The target is fatty acid binding protein 9, with the sequence: LPGLAIMIEPFLGTWKLVSSENFEEYMKQLGMSTAARNLAGLAKPRISISVNGDEVNIKTESSFKNTEISFKLGEEFDETTADNRKVKEYAMNKTVSTRIYEKV

The starting binder is a nanobody of 119 residues: QVQLQESGGGLVQAGGSLRLSCAASGTISSLTITGWYRQAPGKQREWVAGIIGGAIPEYADFVKGRFTISRDNAKNTVFLQMNSLKPEDTAVYYCNRADLGREGEPSPWGKGTQVTVSS

Folding the sequences together gives this model.
Amino acid sequence: LPGLAIMIEPFLGTWKLVSSENFEEYMKQLGMSTAARNLAGLAKPRISISVNGDEVNIKTESSFKNTEISFKLGEEFDETTADNRKVKEYAMNKTVSTRIYEKV
Amino acid sequence: QVQLQESGGGLVQAGGSLRLSCAASGTISSLTITGWYRQAPGKQREWVAGIIGGAIPEYADFVKGRFTISRDNAKNTVFLQMNSLKPEDTAVYYCNRADLGREGEPSPWGKGTQVTVSS
């Protein structure tokens, strides 16, 4: 637990999207509709990462979709919770999207 | 059981560049943090840079603008591009990885890769 808390500490705060590559194809691999992909592609999301004790909160806010997950460091999510609370994997199948954030 | 191997170190003159690699076995997720650390003789290991989910990089102040961390999606490899190297960057560089929503501890430290910057 202490090792995990130390590793997350530099990333606490709010982040804005500054670079995006291959996001359209990545969203296709996720099965998103054309309408959803168009809306998501225009969004300028902000990601907020915080910790309270051993609980991590990650909030994504944009004009397209807002999501929020919370989990305890080092504890596995159940399948239902994990699907709704994990940040999407960037390397799925053969398609990869590179989206880079900066601290605000 | 993630196993990491550092590579890419070497001897370079001041002002030069090196690219370090942190290769992993196994699958990593968007909740995975990869960190780069360094340790010079007689000093404590210090954090240099890290990246979460392949998307959110962060850097120690002493390397900002000179180092860039990135992820090679196809090979589960994280790179540290080191430009404008200075003699004070001389150290053994280590990478470390943890999944925030799974495994309870970060990966064990490896042997690291030596970076030596001559004047």
């Amino acid at each position: 637990l202490p090792g995990l808390a130390i590793m997350i500490e530099p990333f606490l705060g709010t982040w804005k999207l500054v670079s995006s590559e291959n996001f359209e194809e990545y969203m296709k691999q996720l099965g998103m509709s054309t309408a959803a992909r168009n809306l998501a592609g225009l969004a300028k999301p902000r990601i907020s990462i915080s910790v309270n004790g051993d609980e991590v909160n990650i909030k994504t806010e944009s004009s397209f979709k807002n999501t929020e997950i919370s989990f305890k460091l080092g504890e596995e999510f159940d399948e239902t919770t994990a699907d709704n609370r994990k940040v999407k994997e960037y390397a799925m199948n053969k398609t990869v999207s590179t989206r880079i954030y900066e601290k605000v | 059981q993630v196993q990491l191997q550092e590579s890419g170190g070497g001897l370079v003159q001041a002002g030069g560049s090196l690219r370090l690699s942190c290769a992993a076995s196994g699958t990593i997720s968007s909740l995975t943090i990869t960190g780069w650390y360094r340790q010079a003789p007689g000093k404590q290991r210090e954090w240099v840079a890290g990246i979460i989910g392949g998307a959110i990089p962060e850097y120690a102040d002493f390397v900002k603008g000179r180092f860039t961390i990135s992820r090679d999606n196809a090979k589960n490899t994280v790179f540290l591009q080191m430009n404008s190297l200075k003699p004070e960057d001389t150290a053994v560089y280590y990478c470390n990885r943890a999944d925030l929503g799974r495994e309870g501890e970060p990966s064990p430290w490896g042997k690291g890769t030596q970076v030596t910057v001559s004047s």

The site combines the target's N-terminal region, including L4, M7, I8, P10 and F11, with strand residues such as W15, F71, F77 and R99 to Y101. It is largely hydrophobic, bordered by K103 and an acidic loop carrying E75 and E76. Numbering runs sequentially along each chain and follows no antibody scheme.

Binding has not been measured; every structure and effect described here is a computed prediction. The starting design, which is the first running best, has no reliably predicted position on the target.

## Mutant 1: I56D

In simulations of the complex, the CDR2 mutant I56D is predicted to bind less favorably than the running best. A hydrophobic side chain gives way to a carboxylate, which is costly to bury, but neither version docks reliably enough to show whether that is the cause.

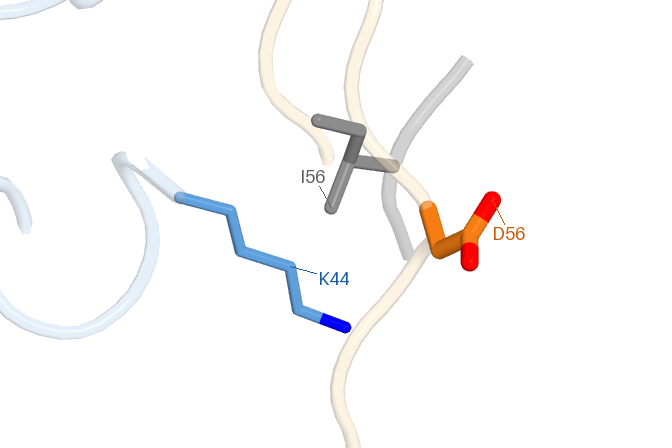
I56D near target K44, with the old binder laid onto the new pose, the old side chain in gray, the new one in orange and the target residue in blue. Here and below, any dashes link polar atoms that lie close in one sampled model; the text follows the consensus of the predictions, so the two can differ.

## Mutant 2: P106W

The predicted effect of P106W on binding is negative. The mutation removes a backbone restraint from CDR3 and adds a large aromatic ring. Placement stays uncertain, so no contact explains the loss.

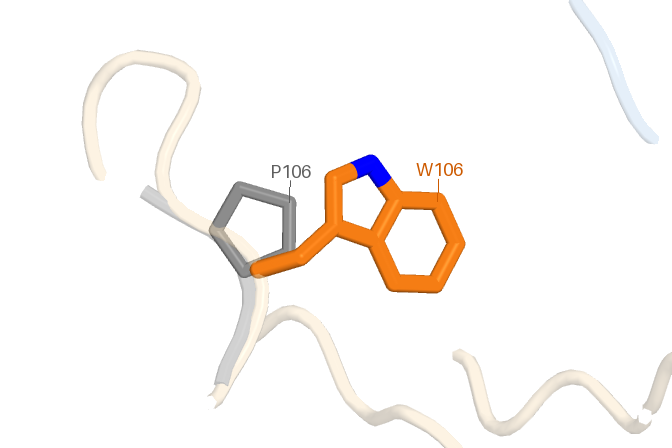
P106W, with the old binder laid onto the new pose and no target residue close enough to draw.

## Mutant 3: G101E

With G101E in place, the binder is predicted to underperform the running best. CDR3 trades a flexible glycine for a negative charge, and without a settled complex the two effects cannot be separated.

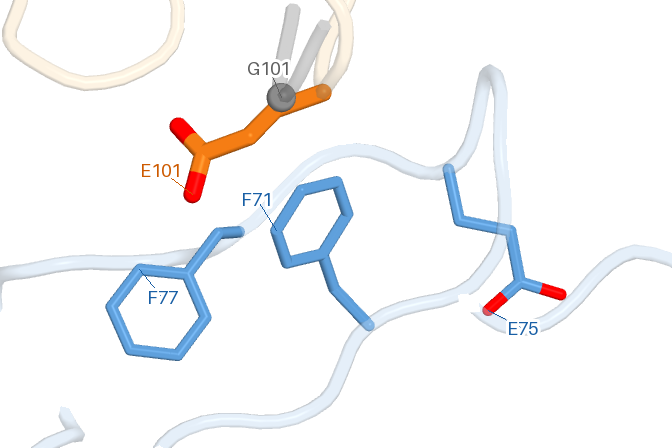
G101E with target F71, E75 and F77.

## Mutant 4: I51R and G104A

The mutant carrying I51R and G104A is expected to bind less favorably than the running best. One mutation puts a charge in CDR2, and the other adds a methyl group to CDR3. The binding geometry remains unresolved, and neither can be singled out.

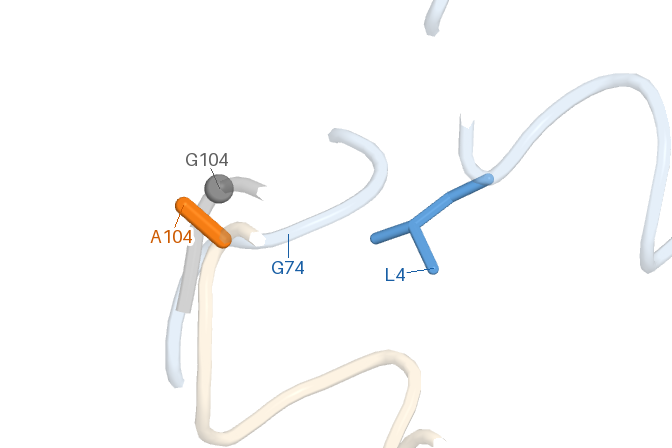
G104A with target L4 and G74.

## Mutant 5: L100I and G101L

The computed effect of L100I with G101L is negative. These CDR3 mutations add branching and bulk at neighboring positions, yet the extra hydrophobic surface yields no dependable pose. The starting design remains the running best.

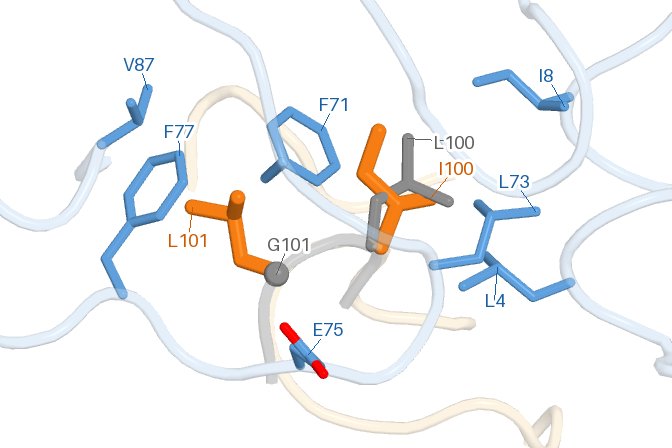
L100I and G101L among target residues including L4, I8, F71 and F77.

## Mutant 6: P57I

With P57I in place, the binder is predicted to outperform the running best, and the mutation is kept. A credible complex now appears, with I57 of CDR2 resting against target I100. Isoleucine offers a hydrophobic partner and frees the backbone from the proline ring; either might help the loop settle in this sequence context.

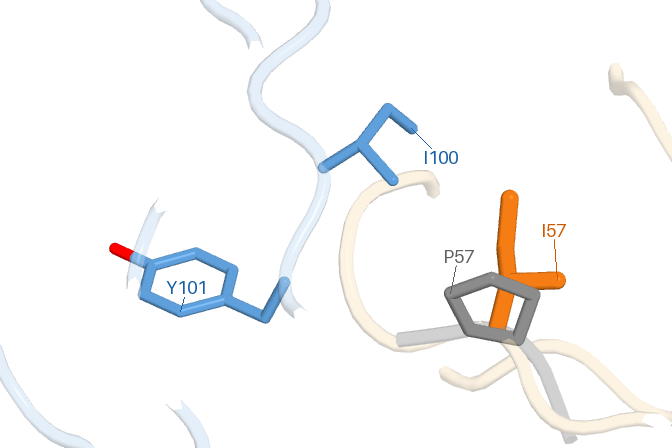
P57I with target I100 and Y101.

## Mutant 7: L31I

In simulations, the L31I mutant is predicted to bind less favorably than the running best. L31 in CDR1 lies against target I69 and F77, and with isoleucine the pose becomes uncertain. Since the two side chains are isomers, the likely issue is shape, with isoleucine branching closer to the backbone.

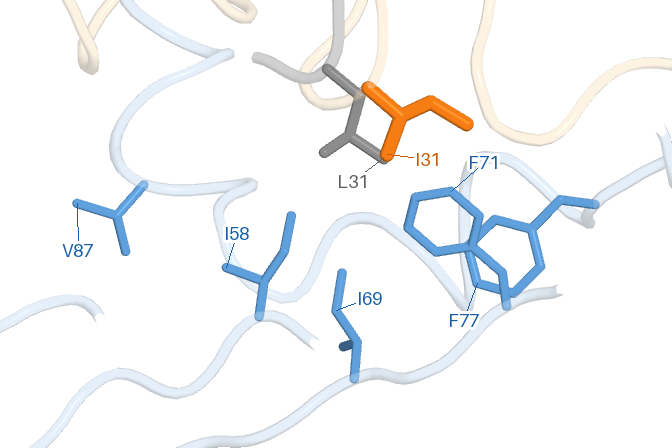
L31I with target I58, I69, F71, F77 and V87.

## Mutant 8: A55S

The predicted effect of A55S is positive, and it joins P57I in the running best. A55 in CDR2 already touches target Y101 and forms a backbone-to-backbone hydrogen bond with it. Serine preserves both interactions and adds a hydrogen bond to the backbone of target R99. The gain plausibly comes from a hydroxyl small enough to satisfy the strand without disturbing the pairing.

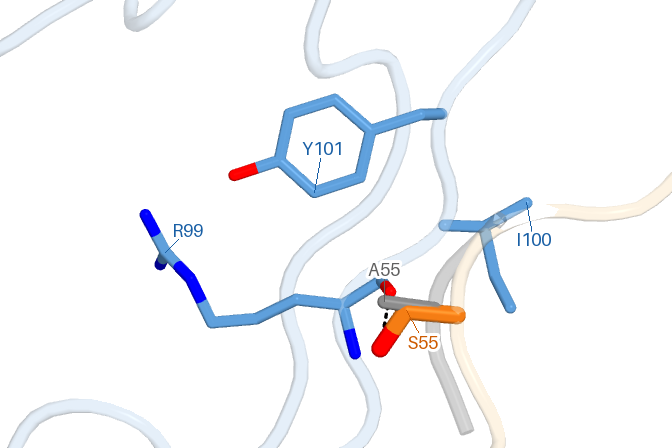
A55S with target R99, I100 and Y101.

## Mutant 9: R97Y and G104P

With R97Y and G104P in CDR3, the binder is predicted to underperform the running best. Position 97 only grazes target M7 either way. P104 replaces glancing contacts at target L4 and G74 with a backbone hydrogen bond to target L1. Binder L31 and L100 gain contacts, while binder E103 loses its backbone hydrogen bond to target E76. These changes do not clearly explain the decline.

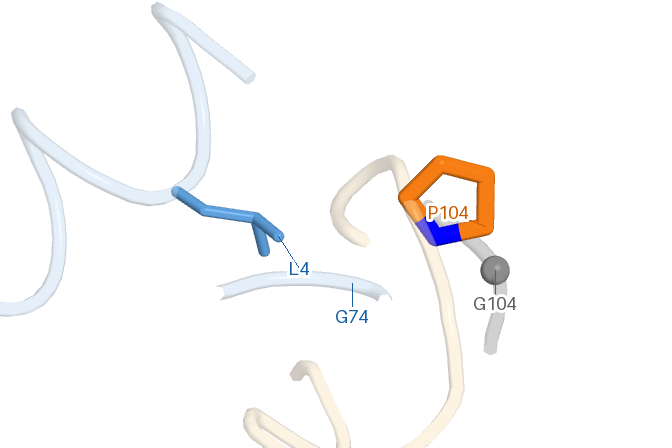
G104P with target L4 and G74.

## Mutant 10: G35F and E103S

The mutant with G35F and E103S is computed to bind far less favorably than the running best and loses its defined pose. Beforehand, G35 in CDR1 just reaches target M7, and E103 in CDR3 makes its backbone hydrogen bond to target E76. A phenyl ring may not fit where glycine sits, though the pair leaves the cause open.

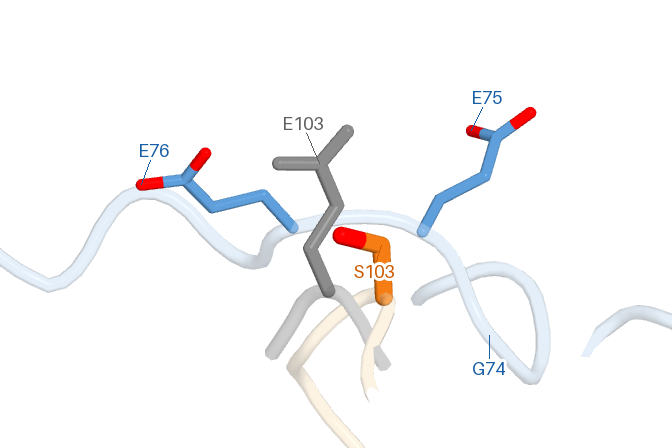
E103S with target G74, E75 and E76.

## Mutant 11: I56L and R102K

The predicted effect of I56L with R102K is roughly neutral, and the pair is not kept. In CDR2, leucine retains isoleucine's contacts with target W15, I47 and Y101 but loses F11. In CDR3, lysine gives up arginine's salt bridges to target E76 and E79. New contacts, from binder E58 to target K103 and binder W109 to target L1, may offset the losses.

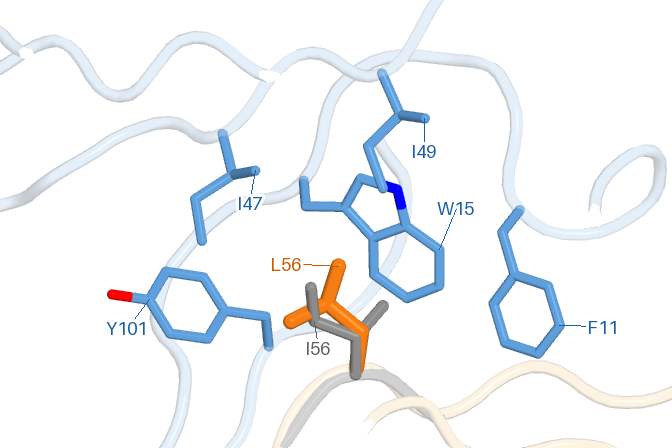
I56L with target F11, W15, I47, I49 and Y101.

## Mutant 12: S55L

With S55L in place, the binder is predicted to fall far behind the running best and can no longer be placed reliably. Leucine lacks the hydroxyl that bonds to the backbone of target R99. So does alanine, which supports a pose, suggesting that the greater problem is bulk beside the backbone pairing with target Y101.

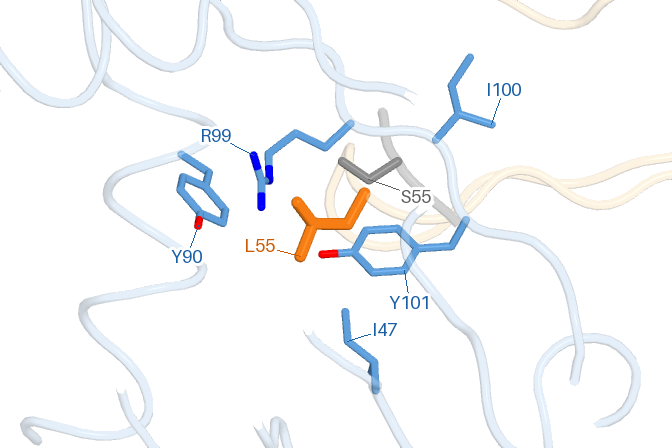
S55L with target I47, Y90, R99, I100 and Y101.

## Mutant 13: N96V

In simulations, the N96V mutant is predicted to bind less favorably than the running best. At the base of CDR3, valine keeps asparagine's contact with target M7 and adds P2. However, binder I33 leaves target I8, and the hydrogen bonds from binder S55 to target R99 and binder E103 to target E76 disappear. The local gain seems to cost fit elsewhere.

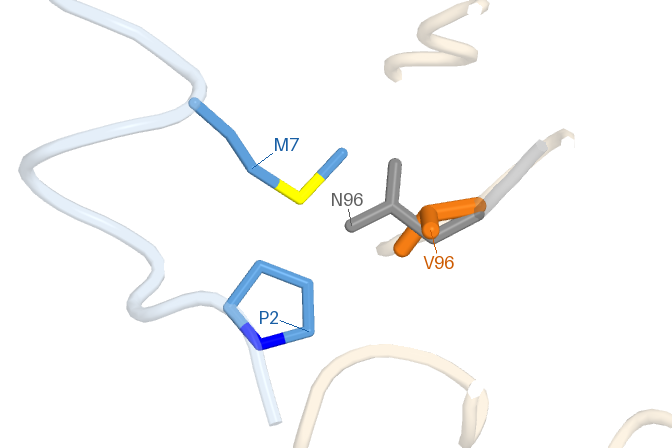
N96V with target P2 and M7.

## Mutant 14: N96F

The computed effect of N96F is strongly negative. Asparagine sits against target M7, whereas phenylalanine leaves the complex ill defined. Together with the valine result, this suggests a confined position where added hydrophobicity does not help, despite the nonpolar neighbor.

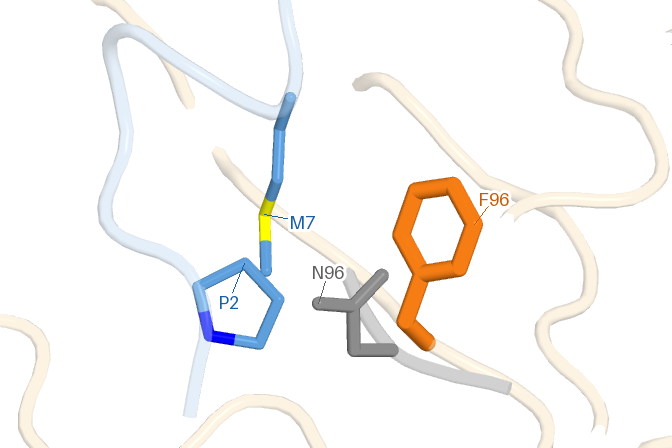
N96F with target P2 and M7.

## Mutant 15: G101V

With G101V in place, the binder is predicted to underperform the running best. Valine meets target F71 and F77, but its backbone hydrogen bond goes to target E76, where glycine's goes to F77. Binder I33 and A98 also lose target I8 and M7, respectively. A shift of CDR3 may outweigh the new packing.

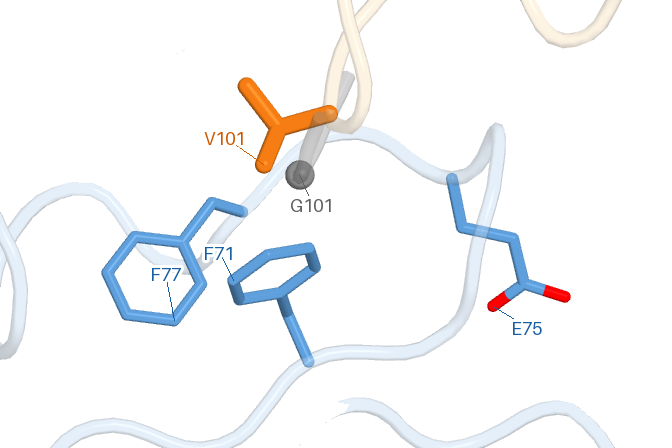
G101V with target F71, E75 and F77.

## Mutant 16: I52Y

The I52Y mutant is expected to bind far less favorably than the running best. I52 in CDR2 presses against target F11, and tyrosine leaves no trustworthy pose. Its longer ring and polar hydroxyl are probably hard to accommodate in this hydrophobic contact.

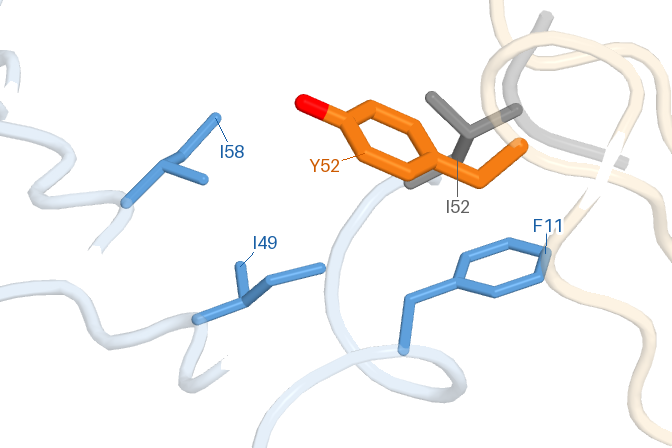
I52Y with target F11, I49 and I58.

## Mutant 17: G101Y

The predicted effect of G101Y is about neutral, so glycine stays. Tyrosine gives up the backbone hydrogen bond to target F77 but lies against target F71, F77 and A91, while binder S30 gains hydrogen bonds to the backbone of target Y90 and A91. Binder L31, I33 and A98 lose packing. There is evidently room for a ring in the model, but gains and losses appear to cancel.

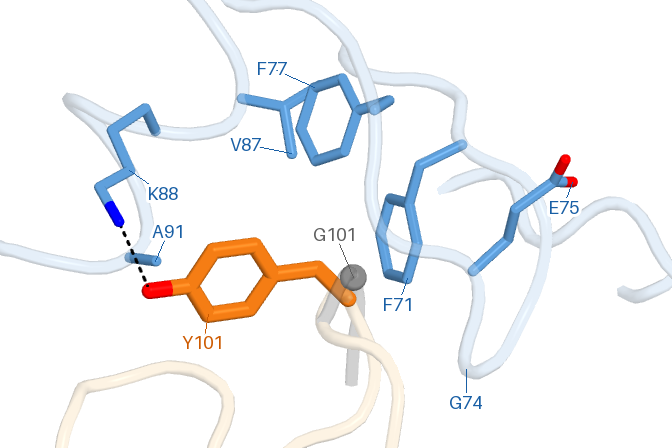
G101Y among target residues including F71, F77 and A91.

## Mutant 18: I56L and I57P

With I56L and I57P in place, the binder is predicted to outperform the running best, and both are kept. L56 holds target W15 and Y101 while releasing F11 and I47. Position 57 returns to its original proline and still contacts target I100, so isoleucine is not required there. Binder E58 moves from target W15 to P10, and binder W109 gains target L1. The backbone hydrogen bond from binder E103 to target E76 is lost and thus appears dispensable. The pair may seat CDR2 better, but neither mutation can be credited alone.

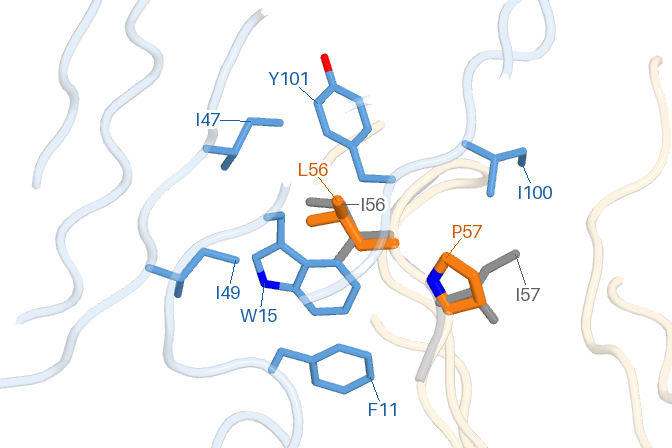
I56L and I57P with target F11, W15, I47, I49, I100 and Y101.

## Mutant 19: S55V and R102Y

In simulations, the mutant with S55V and R102Y is predicted to bind far less favorably than the running best. Valine preserves the backbone pairing with target Y101 but loses the hydrogen bond to target R99. Tyrosine forfeits the salt bridge to target E76, and binder W109 leaves target L1 and P2. Losing both polar interactions is a plausible cause, although their shares are unknown.

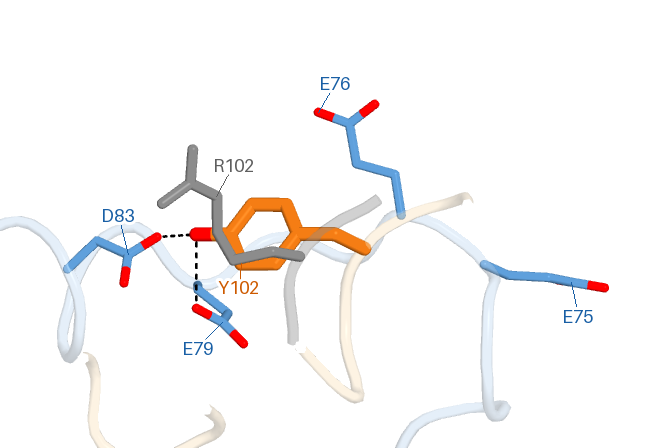
R102Y with target E75, E76, E79 and D83.

## The resulting design and its interface

The best design overall is mutant 18: QVQLQESGGGLVQAGGSLRLSCAASGTISSLTITGWYRQAPGKQREWVAGIIGGSLPEYADFVKGRFTISRDNAKNTVFLQMNSLKPEDTAVYYCNRADLGREGEPSPWGKGTQVTVSS

It differs from the start only by A55S and I56L, yet it is predicted to bind far more favorably, through a well-defined interface.

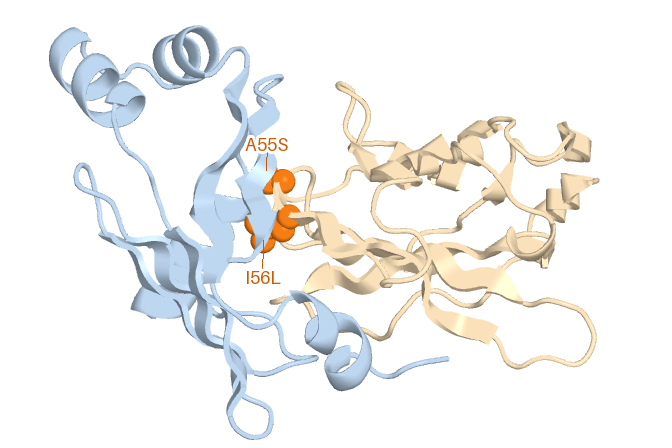
The whole final complex, with the target in pale blue, the binder in pale orange and side chains that differ from the start as orange spheres.

The predictions favor a binder that pairs CDR2 with the target strand from R99 to Y101. Binder position 55 does best with a small hydrogen-bonding serine, 56 with an aliphatic side chain against target W15 and Y101, and 57 with a nonpolar residue against target I100. Leucine followed by proline is the best combination tried at the latter two.

Around this pairing, the favored binder covers the target's N-terminal region. Binder I33 and I52 meet target F11, while binder N96, A98 and P106 surround target M7. Framework Y37, W47 and W109 cover target L1, P2 and P10 between them. Binder L31 contacts target Y90, and binder L100 spans target I8 and F71. Salt bridges join binder E58 to target K103 and binder R102 to target E76.

The predictions disfavor extra bulk at binder positions 52, 55 and 96, and branching next to the backbone at 31, 96 and 101. On this largely hydrophobic site, they reward side chains that fit the existing arrangement, since a new nonpolar contact often comes at the price of packing or hydrogen bonds elsewhere.